# Design review: a helical minibinder for a Cloacibacillus C_GCAxxG_C_C family protein

Target sequence: MIDETQALEGFGSGVICSMLVFGELATELGLDEKTARRIASCFGSGMEHAGVCGCVTGAYMALGLKYGVGGPGEAERAAKLKEKKDEFDRRFIKKYGSVNCKELLGGLDPAVQSELNAAAGAGLFKSVCAPAVCYACAAARELLSE

Starting binder sequence: SEKELEKKLKKMSEKELIEYLLEVFFYVHLQARKTDPALYEKLEAINKEAMALIKSGKATKKMLEDFVKEVAKMLKEYEERQAQ

Computed backbone of the complex, before any changes:
């Protein structure tokens, strides 16, 4: 299980939060880590638009891998997926107050270069993002085992 | 300033210097790759060297300080070019 030190080291090596979360969870579901990380590559910095946190989108990808809808006629899968996603969102929002990257970073917009630099200078990747990776992995893992 | 940075680095533990480098490299990965690929390649080379020393346990505090100073200089020049 990834810890906060490993998450921060991943960040330093160029592995973004969505890649860490999905890469960790996907290997438990039989998808190789490299493929999972490639799939998760566009979801950092709130999808580069200060949107949903990569920890959250990484968890969504793992929930989708196990419970996802692949085509028409899968209403039971769609219901299960919605149940799992809604519960993940509830837990994450209870812990962090939002699913949005900007709000997790105390209002700093990760899509704006100077504000992302300020987040790094304030140590927020260690104090906020690394713990959020660990929390998202743990919460999603519990939901995946149910 | 460089003198102000050096004073800050001297106060930091080896662990704090490593964490600071990881923060800076993450910022570089998120930003410089998109806007200055040549700078990104240079910083990635430094990152590989620093990470290898950190993982092997062979990074001294002086080496870590030198890595931070080198990266900070390159990032300052980058940000000045973006600001004109």
């Amino acid at each position: 299980m990834i810890d906060e030190t490993q998450a921060l080291e991943g960040f330093g090596s160029g592995v973004i939060c969505s890649m860490l979360v999905f890469g960790e969870l996907a290997t438990e579901l039989g998808l190789d880590e490299k493929t999972a990380r490639r799939i998760a590559s566009c979801f950092g910095s709130g999808m580069e638009h200060a949107g949903v946190c990569g920890c959250v989108t990484g968890a969504y990808m793992a929930l989708g891998l196990k419970y996802g809808v692949g085509g028409p006629g899968e209403a039971e899968r769609a219901a299960k997926l919605k149940e799992k996603k809604d519960e993940f969102d509830r837990r994450f929002i209870k812990k962090y107050g939002s699913v949005n990257c900007k709000e997790l970073l105390g209002g700093l917009d990760p899509a704006v270069q100077s504000e992302l630099n300020a987040a790094a200078g304030a140590g927020l990747f260690k104090s906020v993002c690394a713990p959020a990776v660990c929390y998202a992995c743990a919460a999603a893992r519990e939901l995946l085992s149910e | 300033s460089e003198k102000e940075l050096e004073k800050k680095l001297k106060k930091m533990s080896e662990k704090e210097l490593i964490e600071y480098l990881l923060e800076v490299f993450f910022y570089v990965h998120l930003q410089a790759r998109k806007t200055d690929p040549a700078l990104y390649e240079k910083l990635e080379a430094i990152n590989k060297e620093a990470m290898a020393l950190i993982k092997s346990g062979k990074a001294t505090k002086k080496m870590l300080e030198d890595f931070v100073k080198e990266v900070a200089k390159m990032l300052k020049e980058y940000e000045e070019r973006q600001a004109q």

The target was a C_GCAxxG_C_C family protein from Cloacibacillus, and the binder was an 84-residue minibinder. On one side of the site, the target's helical stretch from Leu8 to Ser13 led into a loop carrying Gly14 and Ile16. The other side ran from Gln113 to Lys126 and included the hydrophobic Leu116 and Phe125, while Ser41 and Glu48 lay at the edge. The starting binder laid helix 2 across this surface, with further contacts from helices 3 and 4.

All structures and outcomes described here were predicted by a model, and none was measured in an experiment. Each step made one or more swaps in the working design, the best binder up to that point, and was judged against it.

## The surface around target Gly12 and Gly14

The first step was His29Leu, in binder helix 2, where the histidine rested against target Gly14 and hydrogen-bonded to its backbone. Computed binding went down sharply, and the starting design was kept. The variant could not be placed on the target with confidence, so its contacts were unknown. Glycine leaves the polar backbone accessible, and a leucine side chain, which cannot form hydrogen bonds, was probably a poor partner for it.

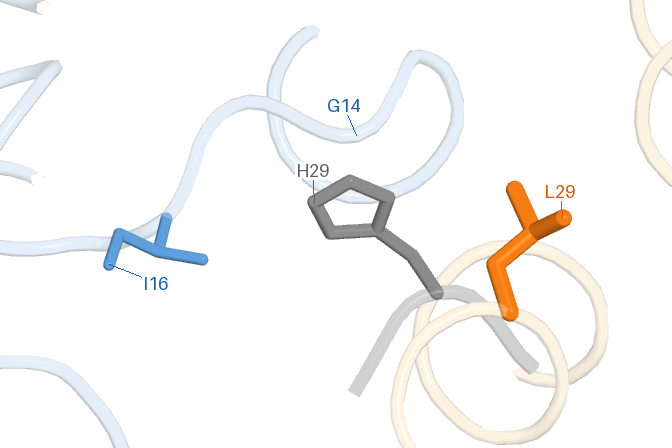
His29Leu is shown near target Gly14 and Ile16, with the variant laid onto the earlier design's pose, the old side chain in gray, the new one in orange and target residues in blue. Dashes in these pictures mark polar contacts in a single prediction; the text counts only contacts that most of the models share.

Phe25Met, one helical turn away, replaced an aromatic ring that lay against target Gly12. Predicted affinity rose by a large margin, and this variant became the working design. Methionine still covered Gly12. Elsewhere, binder Tyr27 reached target Ala120, binder Asn47 met target Ser13, and binder Lys55 formed a salt bridge with target Glu9. Tyr27 also left target Gln113, and binder His29 lost its hydrogen bond to target Gly14. A slimmer, flexible side chain may have let the binder settle more comfortably over the glycine.

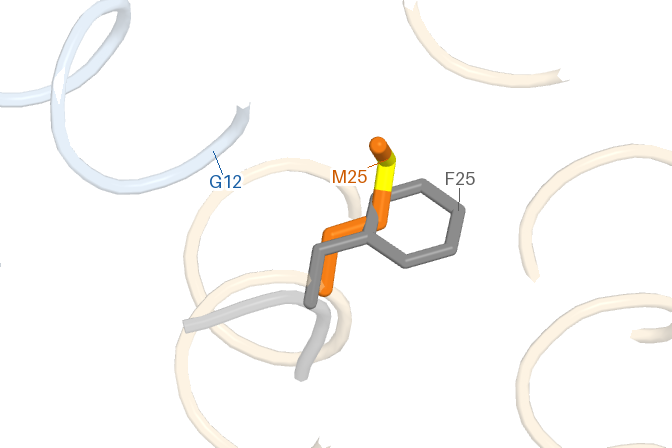
Phe25Met is shown beside target Gly12.

In binder helix 3, Met51His changed a residue that leaned on target Glu9. The modelled interface deteriorated badly, so methionine stayed. Histidine found no lasting contact with the target, and both the salt bridge from binder Lys55 to Glu9 and the contact of binder Tyr27 with target Ala120 disappeared. Methionine may have supported the glutamate's hydrocarbon stem in a way that a shorter, polar ring could not.

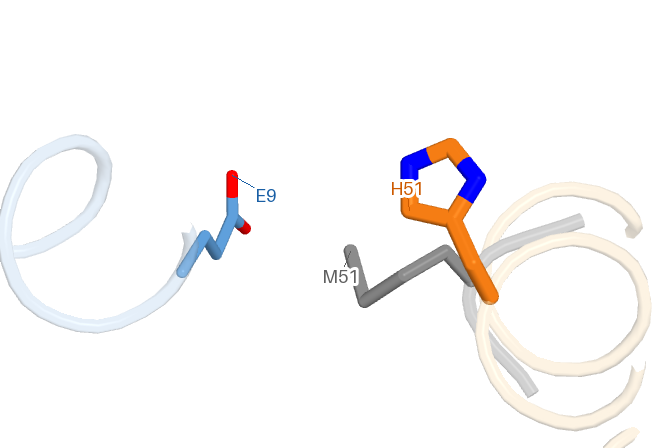
Met51His is shown with target Glu9.

Tyr40Ile altered another helix 3 residue, this one without any steady contact with the target. The swap was predicted to be helpful and was carried forward. Isoleucine made no steady contact either, although binder Tyr27 gained a hydrogen bond to target Asn117. The contacts at position 40 did not explain the gain, which may have come from a change in how the binder's own helices packed.

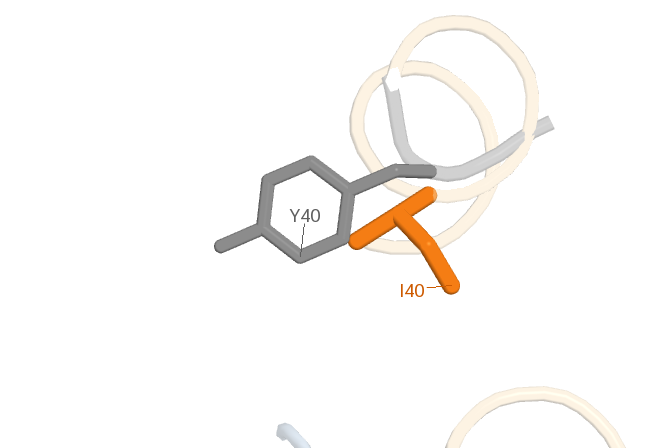
Tyr40Ile is shown with no target residue close enough to be drawn.

## The charged rim at target Lys126 and Glu9

Glu19Gln/Glu23Asp changed neighbouring turns of binder helix 2. Glu19 had touched target Leu8 and formed a salt bridge with target Lys126, while Glu23 had lain against target Gly123 and Phe125. The variant was expected to be a much weaker binder and was set aside. No reliable bound arrangement emerged. Removing one charge and shortening the other side chain could have spoiled the fit, and aspartate also favors helices less than glutamate does, but neither swap could be blamed individually.

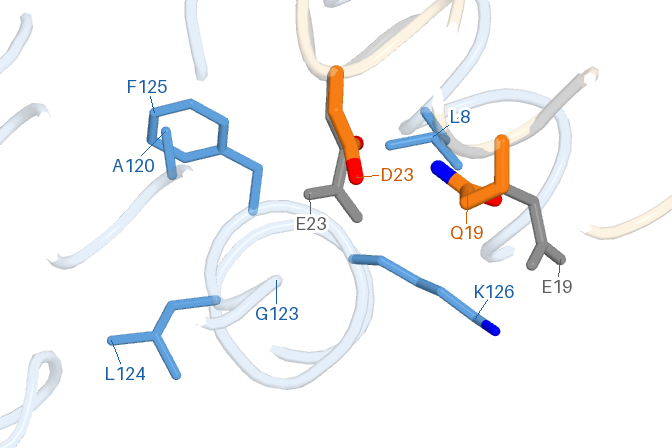
Glu19Gln/Glu23Asp is laid onto the earlier design's pose, near target Leu8, Gly123, Phe125 and Lys126.

The next step, Glu23Leu, changed only the glutamate facing target Gly123 and Phe125. Computed binding stayed about level, and the working design kept Glu23. Leucine lay against target Phe125 and Lys126, which suggested that a negative charge was dispensable here and that hydrocarbon contact could serve equally well.

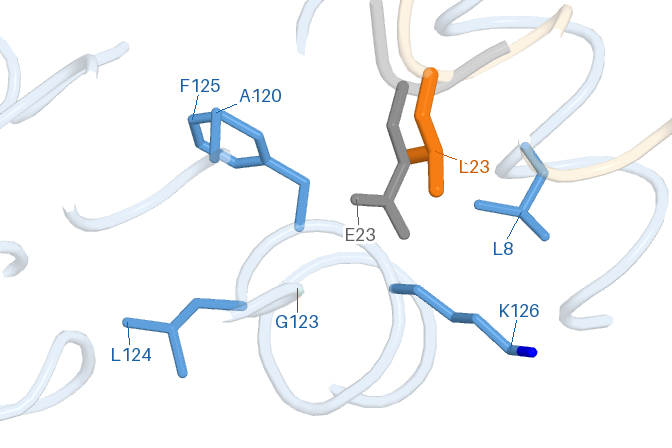
Glu23Leu is shown among target residues including Gly123, Phe125 and Lys126.

Lys55Leu replaced the binder's helix 3 lysine, the salt-bridge partner of target Glu9. Predicted affinity fell steeply, and the swap was dropped. Leucine only grazed Glu9, and the hydrogen bond between binder Tyr27 and target Asn117 was also lost. The likely difficulty was that a short, nonpolar side chain had neither the reach nor the polar tip to engage the carboxylate.

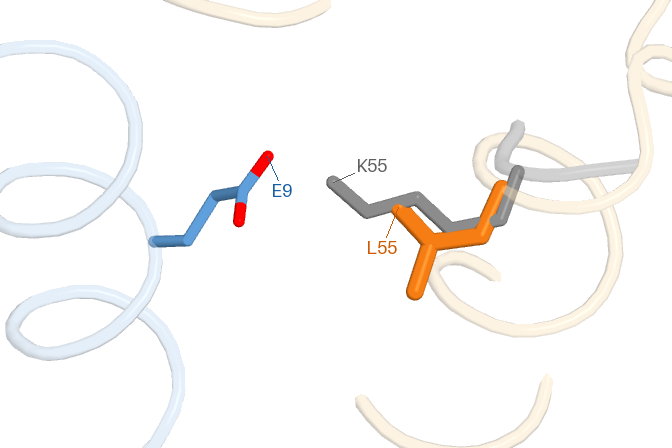
Lys55Leu is shown opposite target Glu9.

## Target Leu116 and the edge at Glu48

Leu30Val shortened a binder helix 2 side chain that touched both Leu116 and Phe125 of the target. This was predicted to be very harmful, so leucine was retained. Valine reached only Leu116. Binder Glu23 came away from target Gly123 and Phe125, and binder Phe26 from target Ile16, though binder Gln31 gained a hydrogen bond to target Asn117. Leucine's extra length probably helped seat the helix across this hydrophobic patch.

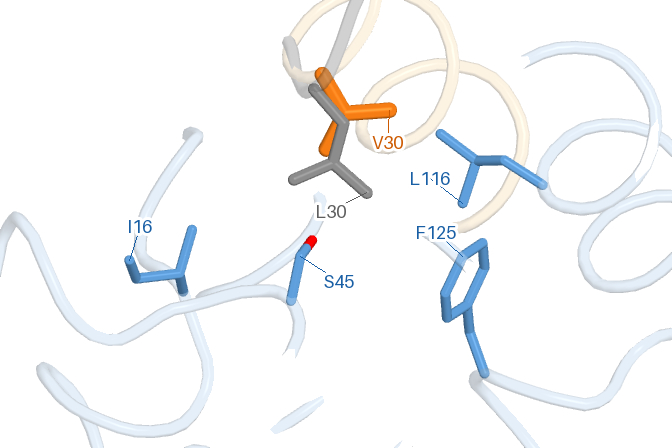
Leu30Val is shown with target Ile16, Ser45, Leu116 and Phe125.

Tyr27Val/Lys34Tyr paired a swap in binder helix 2 with one in the following loop. Tyr27 had contacted target Leu116, Asn117 and Ala120, with a hydrogen bond to Asn117, and Lys34 had formed a salt bridge with target Glu48. The modelled interface improved, and both swaps entered the working design.

Val27 touched only Leu116, while Tyr34 lay against Glu48 and hydrogen-bonded to it. Binder Glu23 reached target Ala120, binder His29 regained its bond to the backbone of target Gly14, and binder Gln31 bonded to target Asn117. A smaller residue at 27 may have let the helix sit closer, or the ring at 34 may have added useful surface. Neither swap was tested alone, so the credit belonged to the pair.

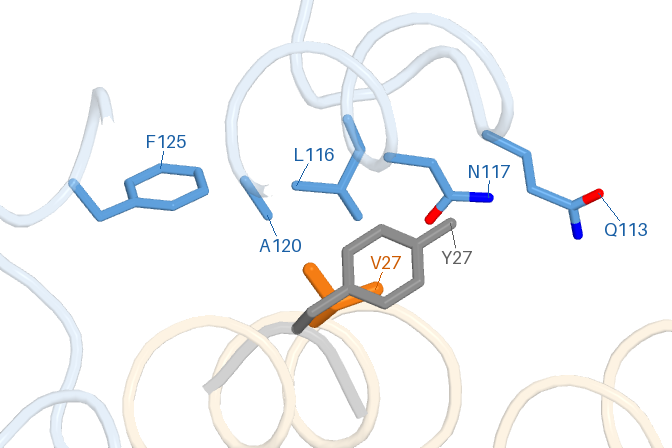
Tyr27Val is shown with target Gln113, Leu116, Asn117, Ala120 and Phe125.

## The flanks of the site and target Phe125

Glu19Pro changed the binder helix 2 residue that now rested against target Leu8 and Lys126. Predicted affinity hardly moved, and the working design was unchanged. Proline kept only the Lys126 contact. Since proline carries no charge and often disturbs helices, its acceptance suggested that this design asked little of position 19.

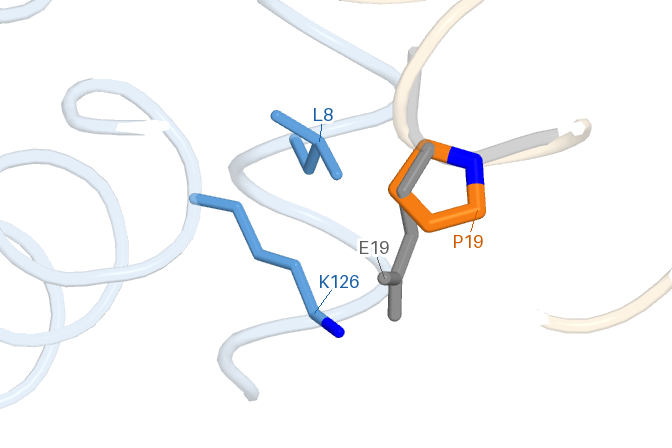
Glu19Pro is shown near target Leu8 and Lys126.

Asn47Phe, in binder helix 3, replaced an amide that hydrogen-bonded to the backbone of target Gly12 and touched target Ser13. The swap was predicted to be harmless, but brought no gain and was not adopted. The ring spread over target Glu9, Gly12 and Ser13, and this broader contact may have made up for the missing hydrogen bond.

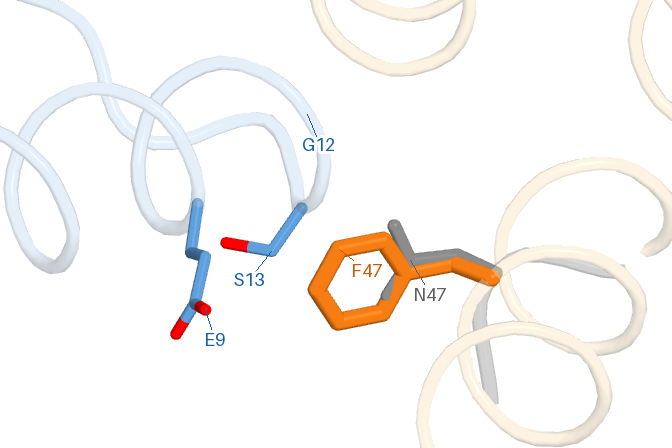
Asn47Phe is shown alongside target Glu9, Gly12 and Ser13.

Back on binder helix 2, Gln31Thr shortened a residue that hydrogen-bonded to target Gln113 and Asn117. Computed binding was essentially unchanged, and glutamine stayed. Threonine still touched and bonded to Gln113 but lost Asn117. New hydrogen bonds, from binder Lys8 to the backbone of target Gly121 and from binder Glu79 to target Gln113, possibly compensated.

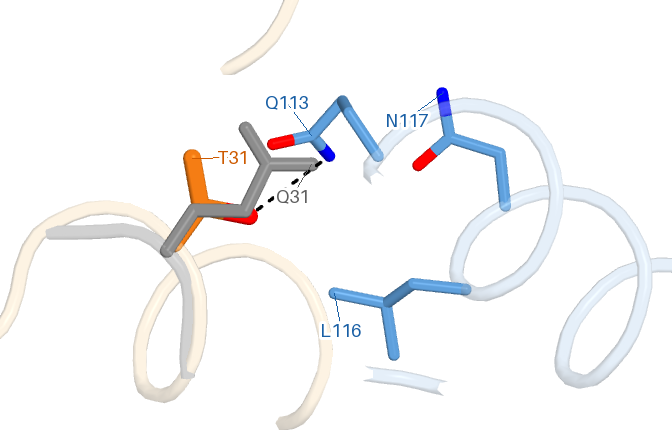
Gln31Thr is shown with target Gln113, Leu116 and Asn117.

Phe26Ala removed a binder helix 2 ring that sat among target Phe11, Ile16 and Phe125. The variant was expected to bind about as well as the working design, which kept its phenylalanine. Alanine still touched Phe11 and Phe125. Binder Leu30 gained contact with target Phe125, while binder Leu22 lost contact with target Gly12. Leu30 may have covered part of the vacated space, although the contacts did not fully explain why so large a deletion was tolerated.

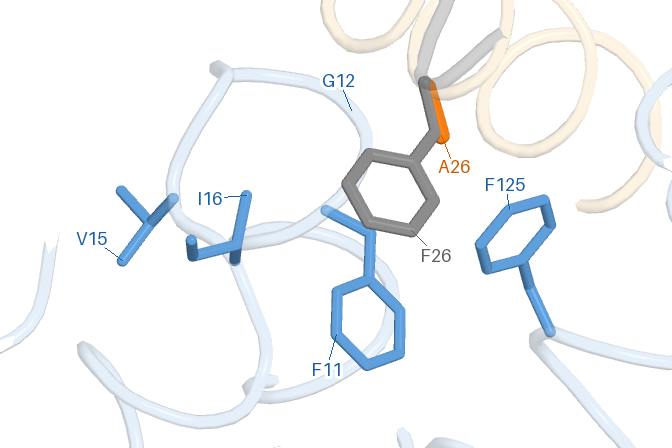
Phe26Ala is shown amid target Phe11, Gly12, Val15, Ile16 and Phe125.

Glu23Gln neutralized a binder side chain that by now touched target Ala120, Gly123 and Phe125 and hydrogen-bonded to the backbone of target Phe125 and Lys126. The modelled interface neither improved nor deteriorated, and the swap was not carried forward. Glutamine preserved the backbone bonds and lay against Gly123, Phe125 and Lys126. As with leucine earlier, the result suggested that this position did not depend on charge.

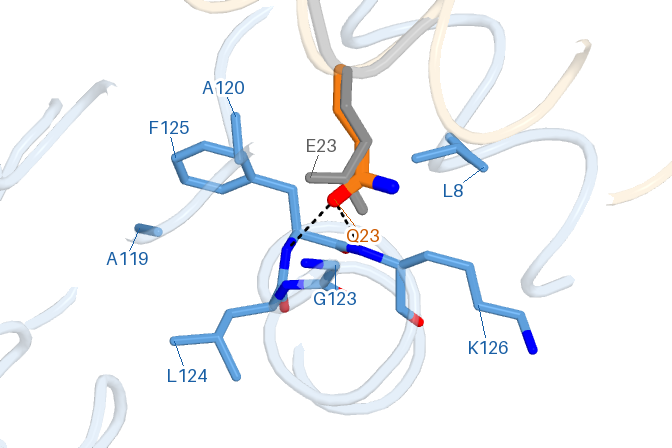
Glu23Gln is shown with target residues including Ala120, Gly123, Phe125 and Lys126.

## Along helix 2, from target Glu48 to Leu8

Arg33His changed the end of binder helix 2, where arginine formed a salt bridge with target Glu48 and a hydrogen bond to the backbone of target Ser41. Computed binding went down, so arginine was kept. Histidine made only glancing contact with Glu48. Binder Tyr34 shifted from Glu48 to target Gly14, binder His29 lost its bond to that glycine, and binder Lys8 gained one to the backbone of target Gly121. Histidine, shorter and mostly uncharged, probably could not span this edge as arginine had.

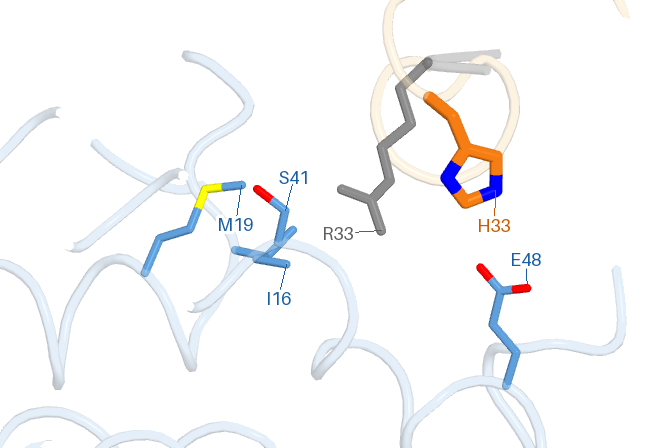
Arg33His is shown with target Ile16, Met19, Ser41 and Glu48.

Leu22Ser/Met25Tyr altered the earlier part of the same helix. Binder Leu22 had covered target Leu8, Glu9 and Gly12, and binder Met25 had also rested on Gly12. Predicted affinity fell a long way, and neither swap was retained. Serine touched only Leu8, while tyrosine lay over Gly12 and target Ser13. Binder His29 and Asn47 both lost their hydrogen bonds to the Gly12 backbone, and His29 also left Ser13. Crowding by a ring at 25 would agree with the earlier comparison of phenylalanine and methionine, but the loss of leucine's hydrophobic surface could have mattered as much.

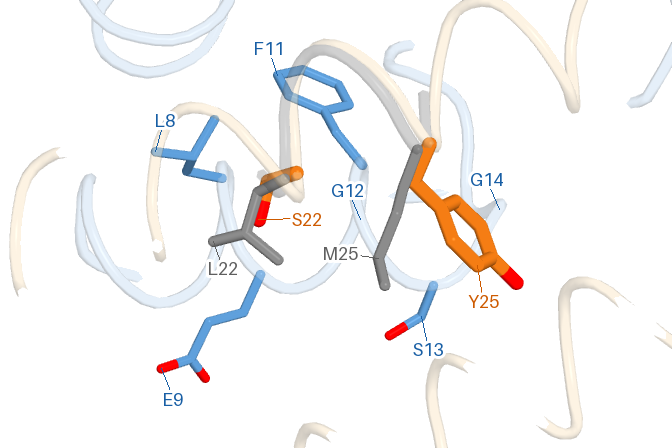
Leu22Ser/Met25Tyr is shown against target Leu8, Glu9, Phe11, Gly12, Ser13 and Gly14.

## Binder helix 4 and the contacts with target Phe11 and Glu9

Glu65Met changed a residue in binder helix 4 that had no persistent contact with the target. It was predicted to make no real difference and was left out. Methionine likewise stayed clear of the target, as the flat outcome would suggest, although binder Arg33 picked up a contact with target Ile16.

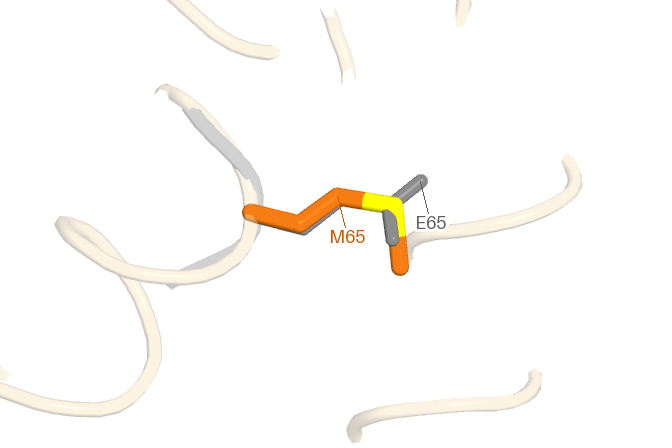
Glu65Met is shown without target residues, as none lay near enough to be drawn.

Phe26Tyr added a hydroxyl to the binder ring lying against target Phe11, Ile16 and Phe125. Predicted affinity held steady, and phenylalanine remained. Tyrosine touched the same residues. Together with the alanine variant, this pointed to a position that accepted very different sizes of side chain.

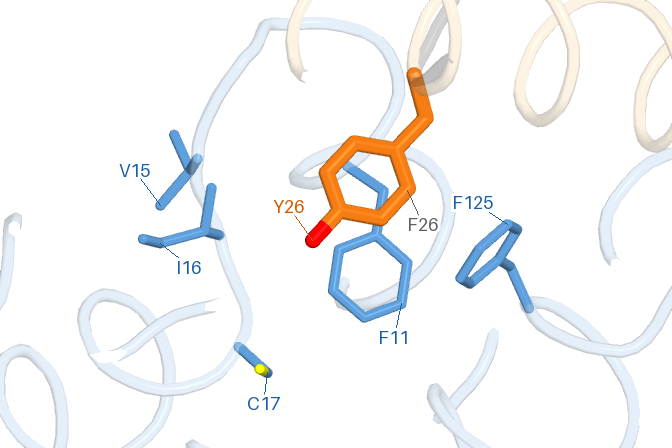
Phe26Tyr is shown with target Phe11, Val15, Ile16, Cys17 and Phe125.

Lys55Tyr returned to the binder lysine that formed the salt bridge with target Glu9. Computed binding was about the same, and the working design kept lysine. Tyrosine lay against Glu9 and hydrogen-bonded to it. Set beside the leucine result, which came from an earlier working design, this suggested that the position needed a long hydrogen-bond donor, with or without a positive charge.

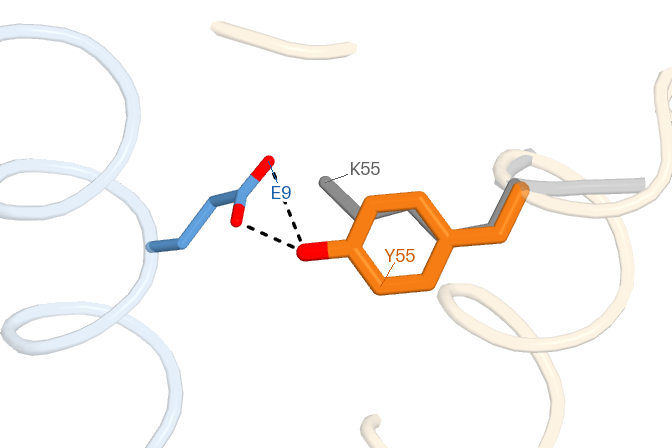
Lys55Tyr is shown next to target Glu9.

## The interface as a whole

The best design overall carried Phe25Met/Tyr27Val/Lys34Tyr/Tyr40Ile. It was expected to be a much stronger binder than the starting design, and its interface was modelled with confidence.

Final binder sequence: SEKELEKKLKKMSEKELIEYLLEVMFVVHLQARYTDPALIEKLEAINKEAMALIKSGKATKKMLEDFVKEVAKMLKEYEERQAQ

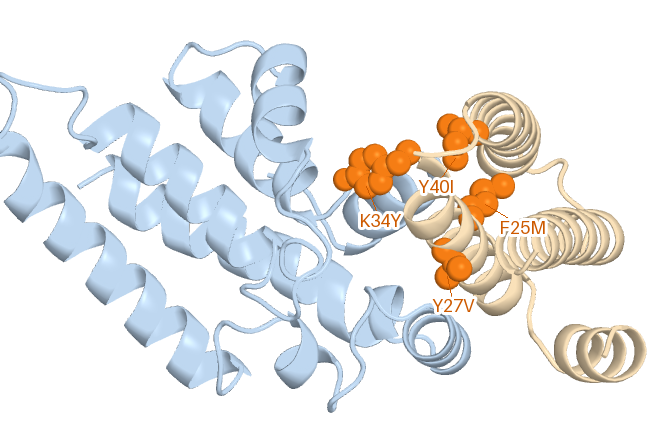
The whole final complex is shown with the target in pale blue, the binder in pale orange and the side chains that differ from the start as orange spheres.

The predictions favored a binder whose helix 2 fitted closely over the target's Gly12 and Gly14 and reached across to its Leu116 and Phe125. On the binder, that meant a flexible methionine at 25, a histidine at 29 able to bond to the target backbone, and a full-length leucine at 30. Leu22 was worth keeping, though it was never changed alone. Target Glu9 was best served by binder Met51 together with a long donor at 55, either lysine or tyrosine, and target Glu48 by binder Arg33. The binder's Val27 and Tyr34 were favored as a pair, and Ile40 was favored without steady contact with the target.

The predictions argued against leucine at binder position 29 or 55, valine at 30, histidine at 33 or 51, an aromatic ring at 25, and the combinations Glu19Gln/Glu23Asp and Leu22Ser/Met25Tyr. Binder positions 19, 23, 26, 31, 47 and 65 each accepted the single swaps tried with little change in computed binding. They offered the most room for variation, although those swaps were never tested together.